# Varying a nanobody against a DUF35 domain-containing protein

The target was a DUF35 domain-containing protein from Pseudomonadota: MSNDQAPKDYRESLIHLEYQYTAGSATTTFLNQVKEGRLVGQACPKCQAVYVPPRGSCPRDGIATTIEVPLTDKGCIESFTVVHIPIPGNPIVPPYVCAMVRLDKANISFLHLIQGVEIDNIRIGMRIQAVWKPKEEWTHSLENIKWFAPIDEPDIDVSTLRFQAS

The starting nanobody, numbered sequentially along its chain, was: QVQLVESGGGLVQAGGSLRLSCAASGYTDGINIWGWFRQAPGKEREGVAAMIISFGLTLYADSVKGRFTISRDKGKNTVYLQMDSLKPEDTATYYCAAIVRGKDGSLTLQWGQGTQVTVSS

Co-folded model of the target and the binder:
């Protein structure tokens, strides 16, 4: 399945449940690595920008992102907001924090939960690391990461992390 | 910055279907999570379904899995909630909500005004 081997006819109906990604091979490859507890971004060969999750192409240069870049699960809080309503299907009790997480060496960020710190102590630039679900629960999904939690490293200046527009 | 407008609510018999729509306007490129919440009289607001845009991930409350489907039409800046096999306990005001990243990098939570869904037995 995954893909190109599927009968020509069908069918998109062979969907993995809640993941309606008609993904290019970049997304499939990324999620296969996430299933194994690894985060692998893709870099543009022209501008070297590292995308995670990858989309298969560099939006800045219009070319394929062909270079795989293994990443750690450490990063920082680029921005955050406090949410006072429950998450569908998740037992976390409000209030909780959603943040744009920037993984080390990545040039884009993604949204995830922050736990393990008092809300009043959360700071932009705070260093964080992923807290994963037990390995036996891992699927092809970034939900394998339960949340990011602070680590004992100095805050960084997030203005140095902005994606370089060109 | 983002305004959300729900439609599609109404009265339906148990076992029936409804499709809710939520149209977004303004700076819609910043929407990171887009979803549906509901509140029945005398109860707290609960999450029903959400879509995490950057991951293409959909989330559902256990009580609606297999019956409700969230989907998006990017060209119309609209998210839908297809509600099938409706039960009287699905009766509630349904709200559209989004977590939006502004051009300055800030995150905010935006709500629609809500639409009533009533499922009669």
């Amino acid at each position: 399945m995954s893909n190109d081997q599927a009968p020509k006819d069908y069918r998109e109906s062979l969907i993995h449940l809640e993941y309606q990604y008609t993904a290019g091979s970049a997304t499939t490859t990324f999620l296969n690595q996430v299933k194994e507890g690894r985060l692998v971004g893709q870099a543009c060969p022209k501008c070297q920008a590292v995308y995670v999750p990858p989309r298969g192409s560099c939006p800045r240069d219009g070319i394929a992102t062909t270079i795989e870049v293994p990443l750690t699960d450490k990063g920082c809080i680029e921005s955050f907001t406090v949410v006072h309503i429950p998450i569908p299907g998740n037992p976390i009790v409000p209030p909780y924090v959603c943040a744009m997480v920037r993984l080390d060496k990545a040039n884009i960020s993604f949204l995830h939960l922050i736990q393990g710190v008092e809300i009043d102590n959360i700071r932009i630039g705070m260093r964080i690391q992923a807290v994963w679900k037990p390995k036996e629960e891992w699927t092809h999904s970034l939900e394998n990461i339960k949340w990011f939690a602070p680590i004992d490293e100095p805050d960084i200046d997030v203005s140095t992390l902005r994606f370089q527009a060109s | 910055q983002v305004q959300l407008v729900e439609s599609g609510g109404g009265l339906v018999q148990a076992g029936g279907s409804l499709r809710l729509s939520c149209a977004a306007s303004g700076y819609t490129d910043g929407i990171n999570i887009w979803g549906w919440f509901r509140q029945a009289p005398g109860k707290e607001r609960e999450g029903v379904a959400a879509m995490i845009i950057s991951f293409g991930l959909t989330l559902y409350a256990d009580s609606v899995k297999g019956r409700f489907t969230i989907s998006r039409d990017k060209g119309k800046n609209t998210v839908y909630l297809q509600m099938d096999s409706l039960k009287p306990e699905d009766t509630a005001t349904y709200y559209c909500a989004a977590i939006v990243r502004g051009k300055d990098g800030s995150l905010t939570l935006q709500w629609g005004q809500g639409t009533q869904v009533t499922v009669s037995s």

All structures and outcomes here were predicted by computation, and none was measured in an experiment.

The first variant was L107E+L109V, in the binder's CDR3 loop. Leu107 lay against target Ser79, Phe80, Thr81, Ala99, Met100 and Leu111, while Leu109 grazed target Ile85. The pair was predicted to lower binding sharply, so the starting design remained the baseline. No reliable pose emerged, perhaps because a charge is costly to bury in a largely nonpolar patch.

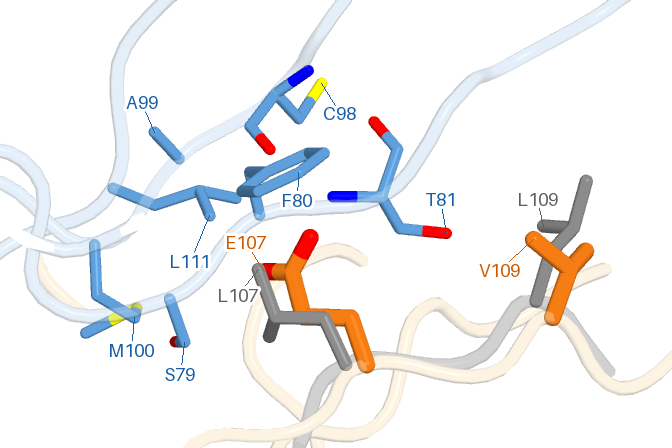
L107E+L109V overlaid on the earlier pose, with old side chains gray, new ones orange and target residues, including Phe80 and Met100, blue. The close-ups each come from a single predicted structure, whose polar contacts are dashed; a bond that most other predictions lack is treated as absent in the text.

N32H+L107A shortened the same leucine and replaced Asn32 in CDR1, which touched target Met100. The modelled binder held the target far more loosely. Its placement was uncertain, though alanine would plausibly leave empty space where leucine had been.

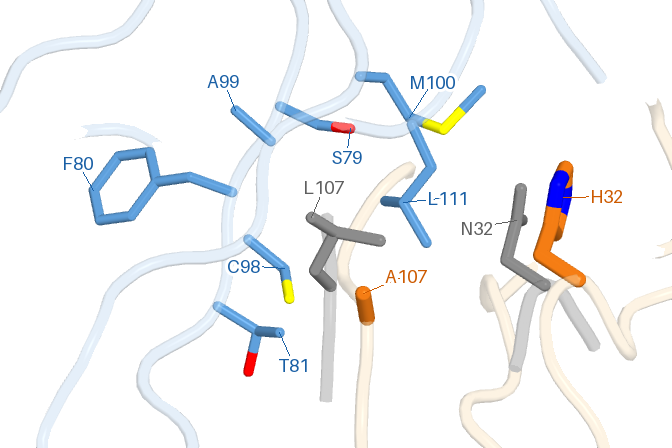
N32H+L107A, shown with target Thr81, Met100 and Leu111.

L57I+L107F enlarged residue 107 and altered Leu57 in CDR2, which rested on target Glu143. By the prediction, binding would be much weaker. There was no dependable pose to show which change was responsible.

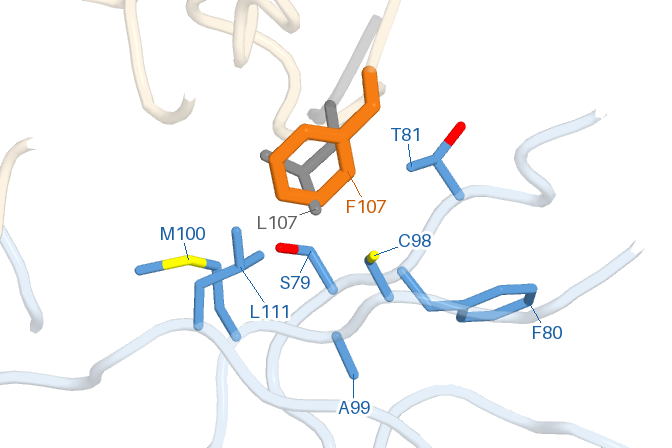
L107F, shown with target Phe80, Ala99 and Met100.

T58N+R101Y+L107I altered Leu107 along with Thr58, which had no lasting contact, and Arg101, which formed a salt bridge with target Glu78 and leaned on target Met100. The combination seemed to hurt predicted binding badly. The binder could not be placed reliably. Removing the charge and branching residue 107 closer to the backbone were both possible causes.

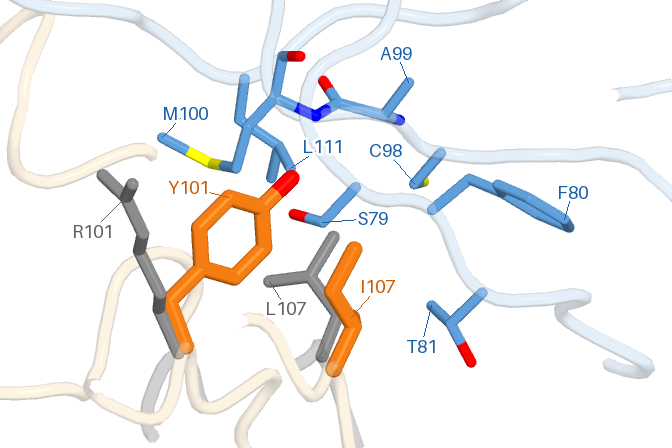
R101Y+L107I overlaid on the earlier pose, with target Ser79, Thr81 and Met100.

L57P+L107Y replaced the binder's leucines at target Glu143 and at the patch around target Phe80. Its computed affinity came out far behind the baseline. Again no trustworthy pose was found. Proline may have strained CDR2, or tyrosine may have suited the patch poorly.

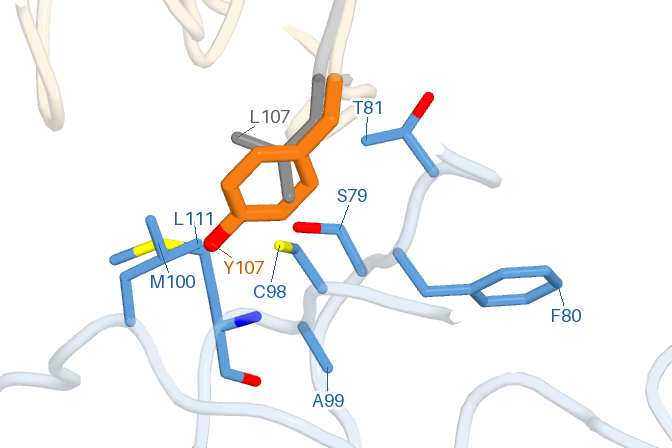
L107Y overlaid on the earlier pose, with target Phe80, Met100 and Leu111.

N32H+S54D changed Asn32, beside target Met100, and Ser54, which only brushed target Pro53 and Phe110. Introducing the pair was predicted to raise binding greatly, and it became the baseline. His32 kept the Met100 contact, Asp54 formed a salt bridge with target Arg55, and binder Ala50 met target Pro88. The new charge pair was a plausible reason, although neither change was tested alone.

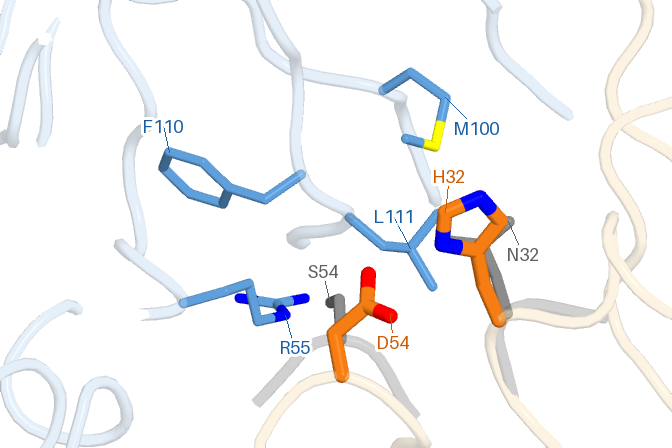
N32H+S54D, shown with target Arg55, Met100, Phe110 and Leu111.

Next came L59Y+L109V. In the new baseline, Leu59 skimmed target Ile87, Pro88 and Glu143, and Leu109 sat against target Ile85. The modelled binder bound more loosely. Tyr59 settled on target Glu143, but binder Leu57 lost its contact there, and Val109 only grazed target Thr81. The lost packing probably outweighed what the ring added.

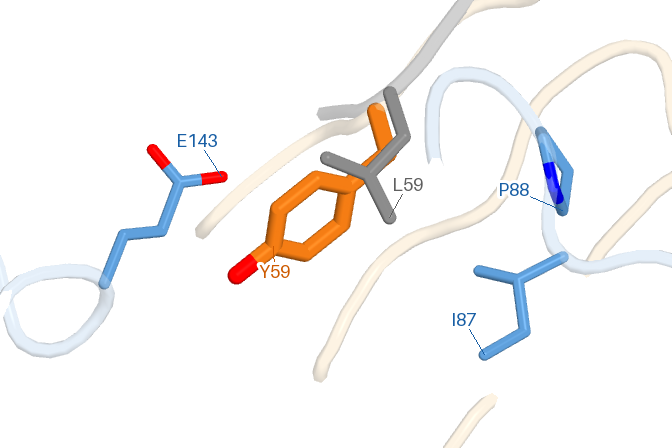
L59Y, shown with target Ile87, Pro88 and Glu143.

F55L+L59A+L107I changed Phe55, which lay against target Pro53 and Leu142, the lightly engaged Leu59, and Leu107, which now also had a backbone hydrogen bond to target Thr81. On this prediction, binding would be far weaker. No pose was reliable, but trimming two nonpolar side chains and reshaping a third may have spoiled the fit.

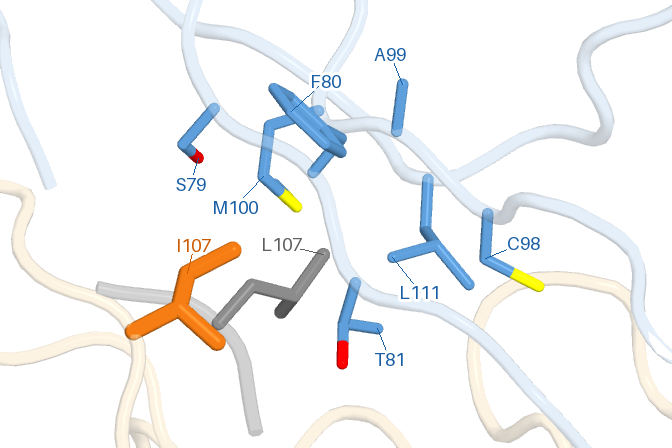
L107I, shown with target Phe80, Thr81 and Met100.

L57R+L59F replaced both binder leucines near target Glu143. It appeared to hurt computed binding. Yet Arg57 made a salt bridge with Glu143 and a hydrogen bond to target Ser141, Phe59 met target Pro88, Gly89 and Glu143, and binder Phe37 reached target Ile87. These added contacts did not explain the decline.

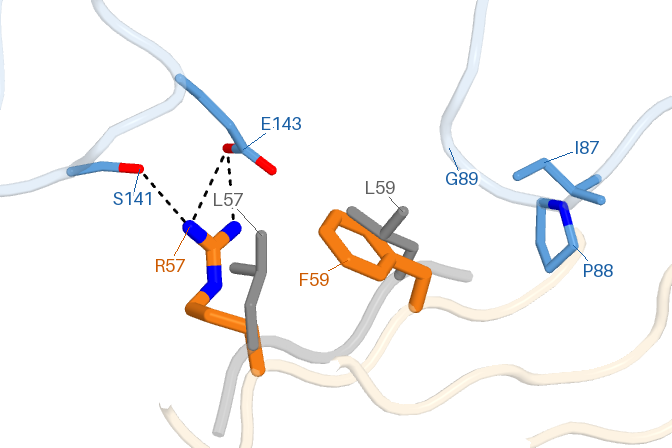
L57R+L59F, shown with target Pro88, Gly89, Ser141 and Glu143.

I33L+D54Y+L107F changed Ile33, which touched target Leu111, Asp54, the partner of target Arg55, and Leu107 in its patch. Predicted affinity fell behind the baseline. Leu33 and Phe107 kept the old contacts, so a ring could fit at 107, but binder Gly105 lost its backbone hydrogen bond to target Ser79. Tyr54 traded the salt bridge for packing against target Pro53, Arg55 and Ile108. A new backbone bond between binder Gly47 and target Pro86 apparently did not make up for these losses.

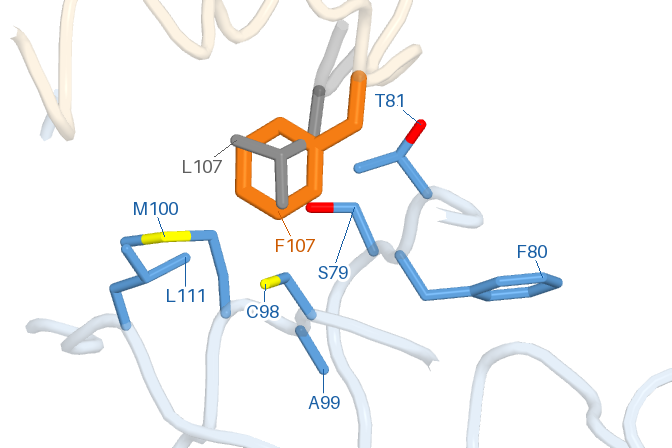
L107F, shown with target Ser79, Phe80, Thr81 and Met100.

H32K+L57G replaced His32, on target Met100, and removed the side chain of Leu57, on target Glu143. The pair was predicted to leave binding about the same, and the baseline stayed. Lys32 touched target Met100 and Leu111 but sat near the like charge of target Arg55. Gly57 had no lasting contact, and binder Ala50 left target Pro88. Gains and losses may have cancelled, or neither change mattered much.

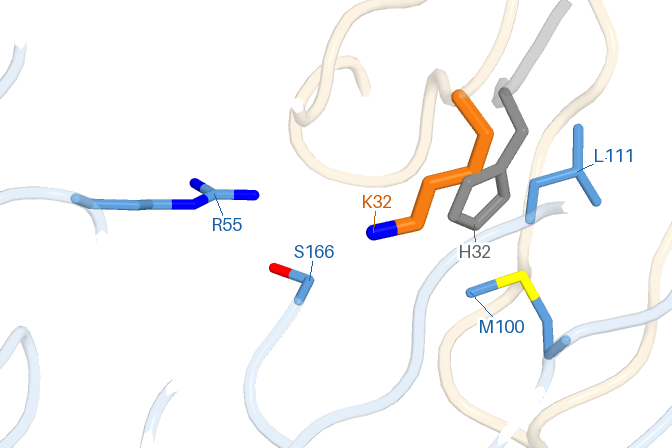
H32K, shown with target Arg55, Met100 and Leu111.

D54S+F55Y+R101K altered the binder's partners for target Arg55, Leu142 and Glu78, respectively. Arg101 also touched target Met100 and hydrogen-bonded to target Ser109. With these changes, the modelled binder held on much more loosely. Lys101 kept only its salt bridge, Ser54 made a backbone hydrogen bond to Arg55 in place of a charge pair, and Leu107 lost target Leu111. Tyr55 stayed on Leu142 and added hydrogen bonds to target His112 and the Leu111 backbone, seemingly too little to compensate.

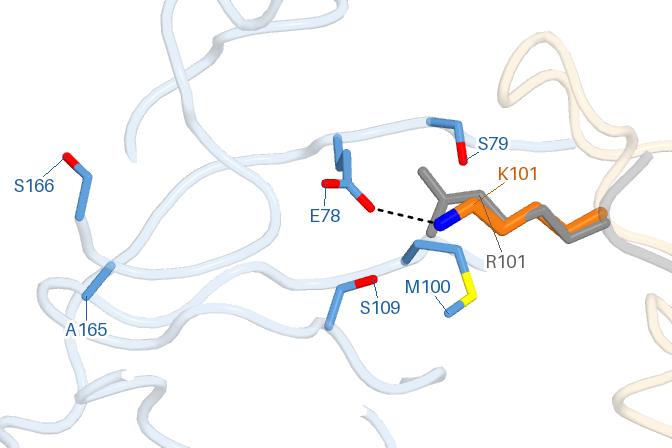
R101K, shown with target Glu78, Met100 and Ser109.

L57I+G105E changed Leu57, on target Glu143, and Gly105, whose backbone bonded to target Ser79. Binding was expected to be weaker. Glu105 kept that bond and gained a salt bridge with target Arg162, while Ile57 moved to target Leu142. Binder Asp54 lost its bridge to target Arg55, so rearrangement in CDR2 may have cost more than the new pair returned.

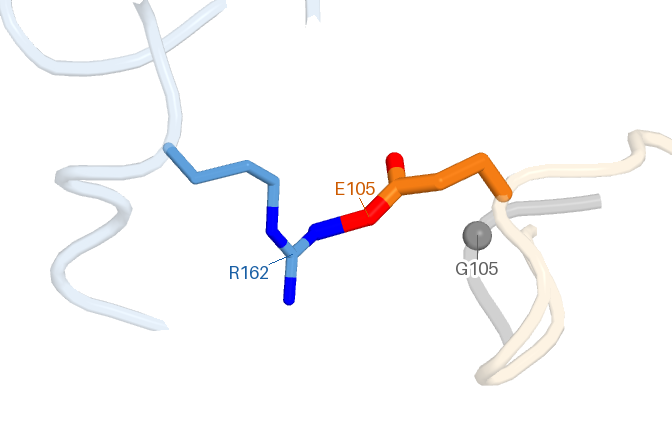
G105E, shown with target Arg162.

I33L+W34M+L57G changed Ile33, on target Leu111, Trp34, which had no stable target contact, and Leu57, on target Glu143. The trio seemed to help predicted binding greatly and became the baseline. Leu33 stayed on Leu111, Met34 made no steady contact, and Gly57 only brushed Glu143.

The new contacts appeared elsewhere. Binder Asp54, no longer bridged to target Arg55, lay against target Phe110 and hydrogen-bonded to the Leu111 backbone, and binder Phe55 reached Glu143. Meanwhile, binder Ala50 and Leu107 lost target Pro88 and Leu111, respectively. Smaller side chains may have let CDR2 settle differently, but no single change could be credited.

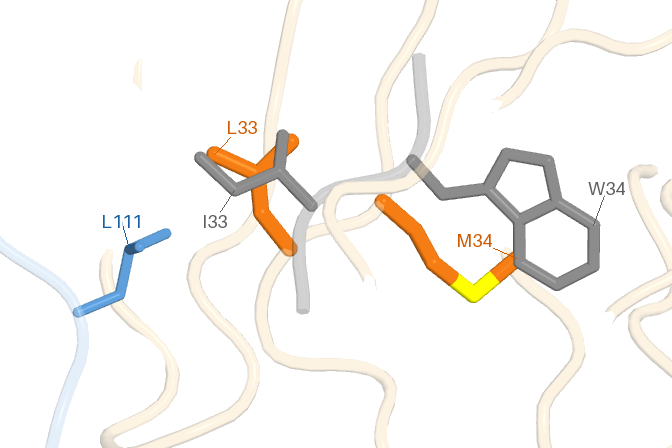
I33L+W34M, shown with target Leu111.

I99R+R101G changed Ile99, which rested on target Cys98 and Leu111, and Arg101, which engaged target Glu78, Met100 and Ser109. Computed affinity came out far behind the new baseline. Arg99 kept the same neighbors, but Gly101 held nothing steadily and the pose shifted. Losing the interactions of Arg101 was a likely cause, possibly worsened by placing a charge on a nonpolar surface.

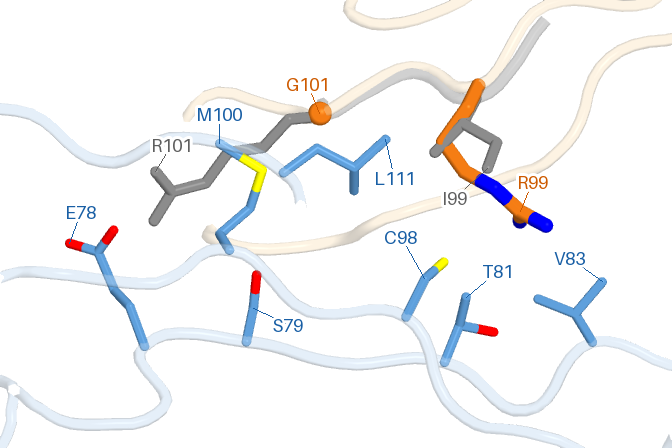
I99R+R101G, shown with target Glu78, Cys98, Met100 and Leu111.

D54N+G57L neutralized Asp54, which contacted target Phe110 and the Leu111 backbone, and restored leucine at Gly57, near target Glu143. This was predicted to lower binding. Asn54 only skimmed target Arg55 and Ser109, and Leu57 only skimmed target Ser141 and Glu143. Binder Ala50 regained target Pro88 while binder Phe55 lost Glu143, suggesting that the favorable CDR2 arrangement had come undone.

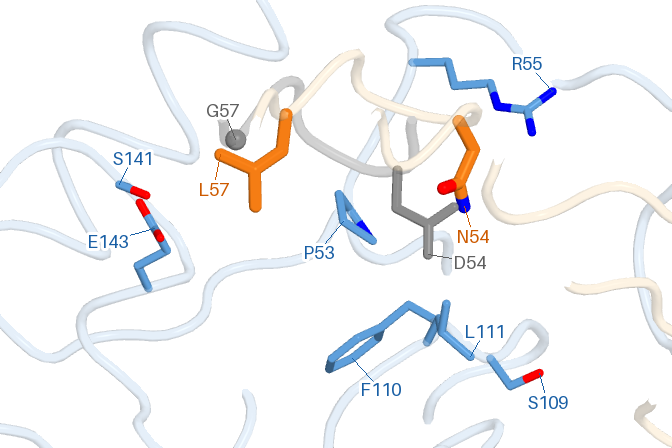
D54N+G57L, shown with target Arg55, Phe110, Leu111 and Glu143.

The best design overall carried N32H+I33L+W34M+S54D+L57G. It had a confidently modelled interface and was predicted to bind far better than the start.

Its sequence was: QVQLVESGGGLVQAGGSLRLSCAASGYTDGIHLMGWFRQAPGKEREGVAAMIIDFGGTLYADSVKGRFTISRDKGKNTVYLQMDSLKPEDTATYYCAAIVRGKDGSLTLQWGQGTQVTVSS

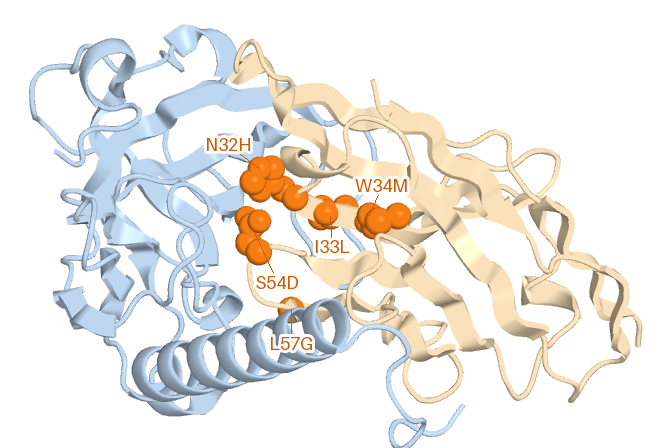
The final complex, with the target pale blue, the binder pale orange and the side chains that differ from the start as orange spheres.

The predictions favored a binder that covered the target's strands around Phe80, Cys98, Met100 and Leu111 with nonpolar side chains: Leu107, Ile99 and Leu33, with His32 alongside. They also favored arginine at 101, which paired with target Glu78 and reached two more residues that lysine missed. The backbones of binder Gly105, Leu107 and Tyr60 added hydrogen bonds, and framework Phe37 and Trp111, never varied, covered target Ile85.

In CDR2, the preferred combination was aspartate at 54 for a polar contact, phenylalanine at 55 against target Leu142, glycine at 57 and leucine at 59, together with methionine at 34 in CDR1. The predictions argued against replacing Leu107, Arg101 or Asp54, against aromatic rings at 59, and against assuming that an extra salt bridge meant a better design. Because every variant combined changes, these preferences were firmer for the combinations than for any one residue.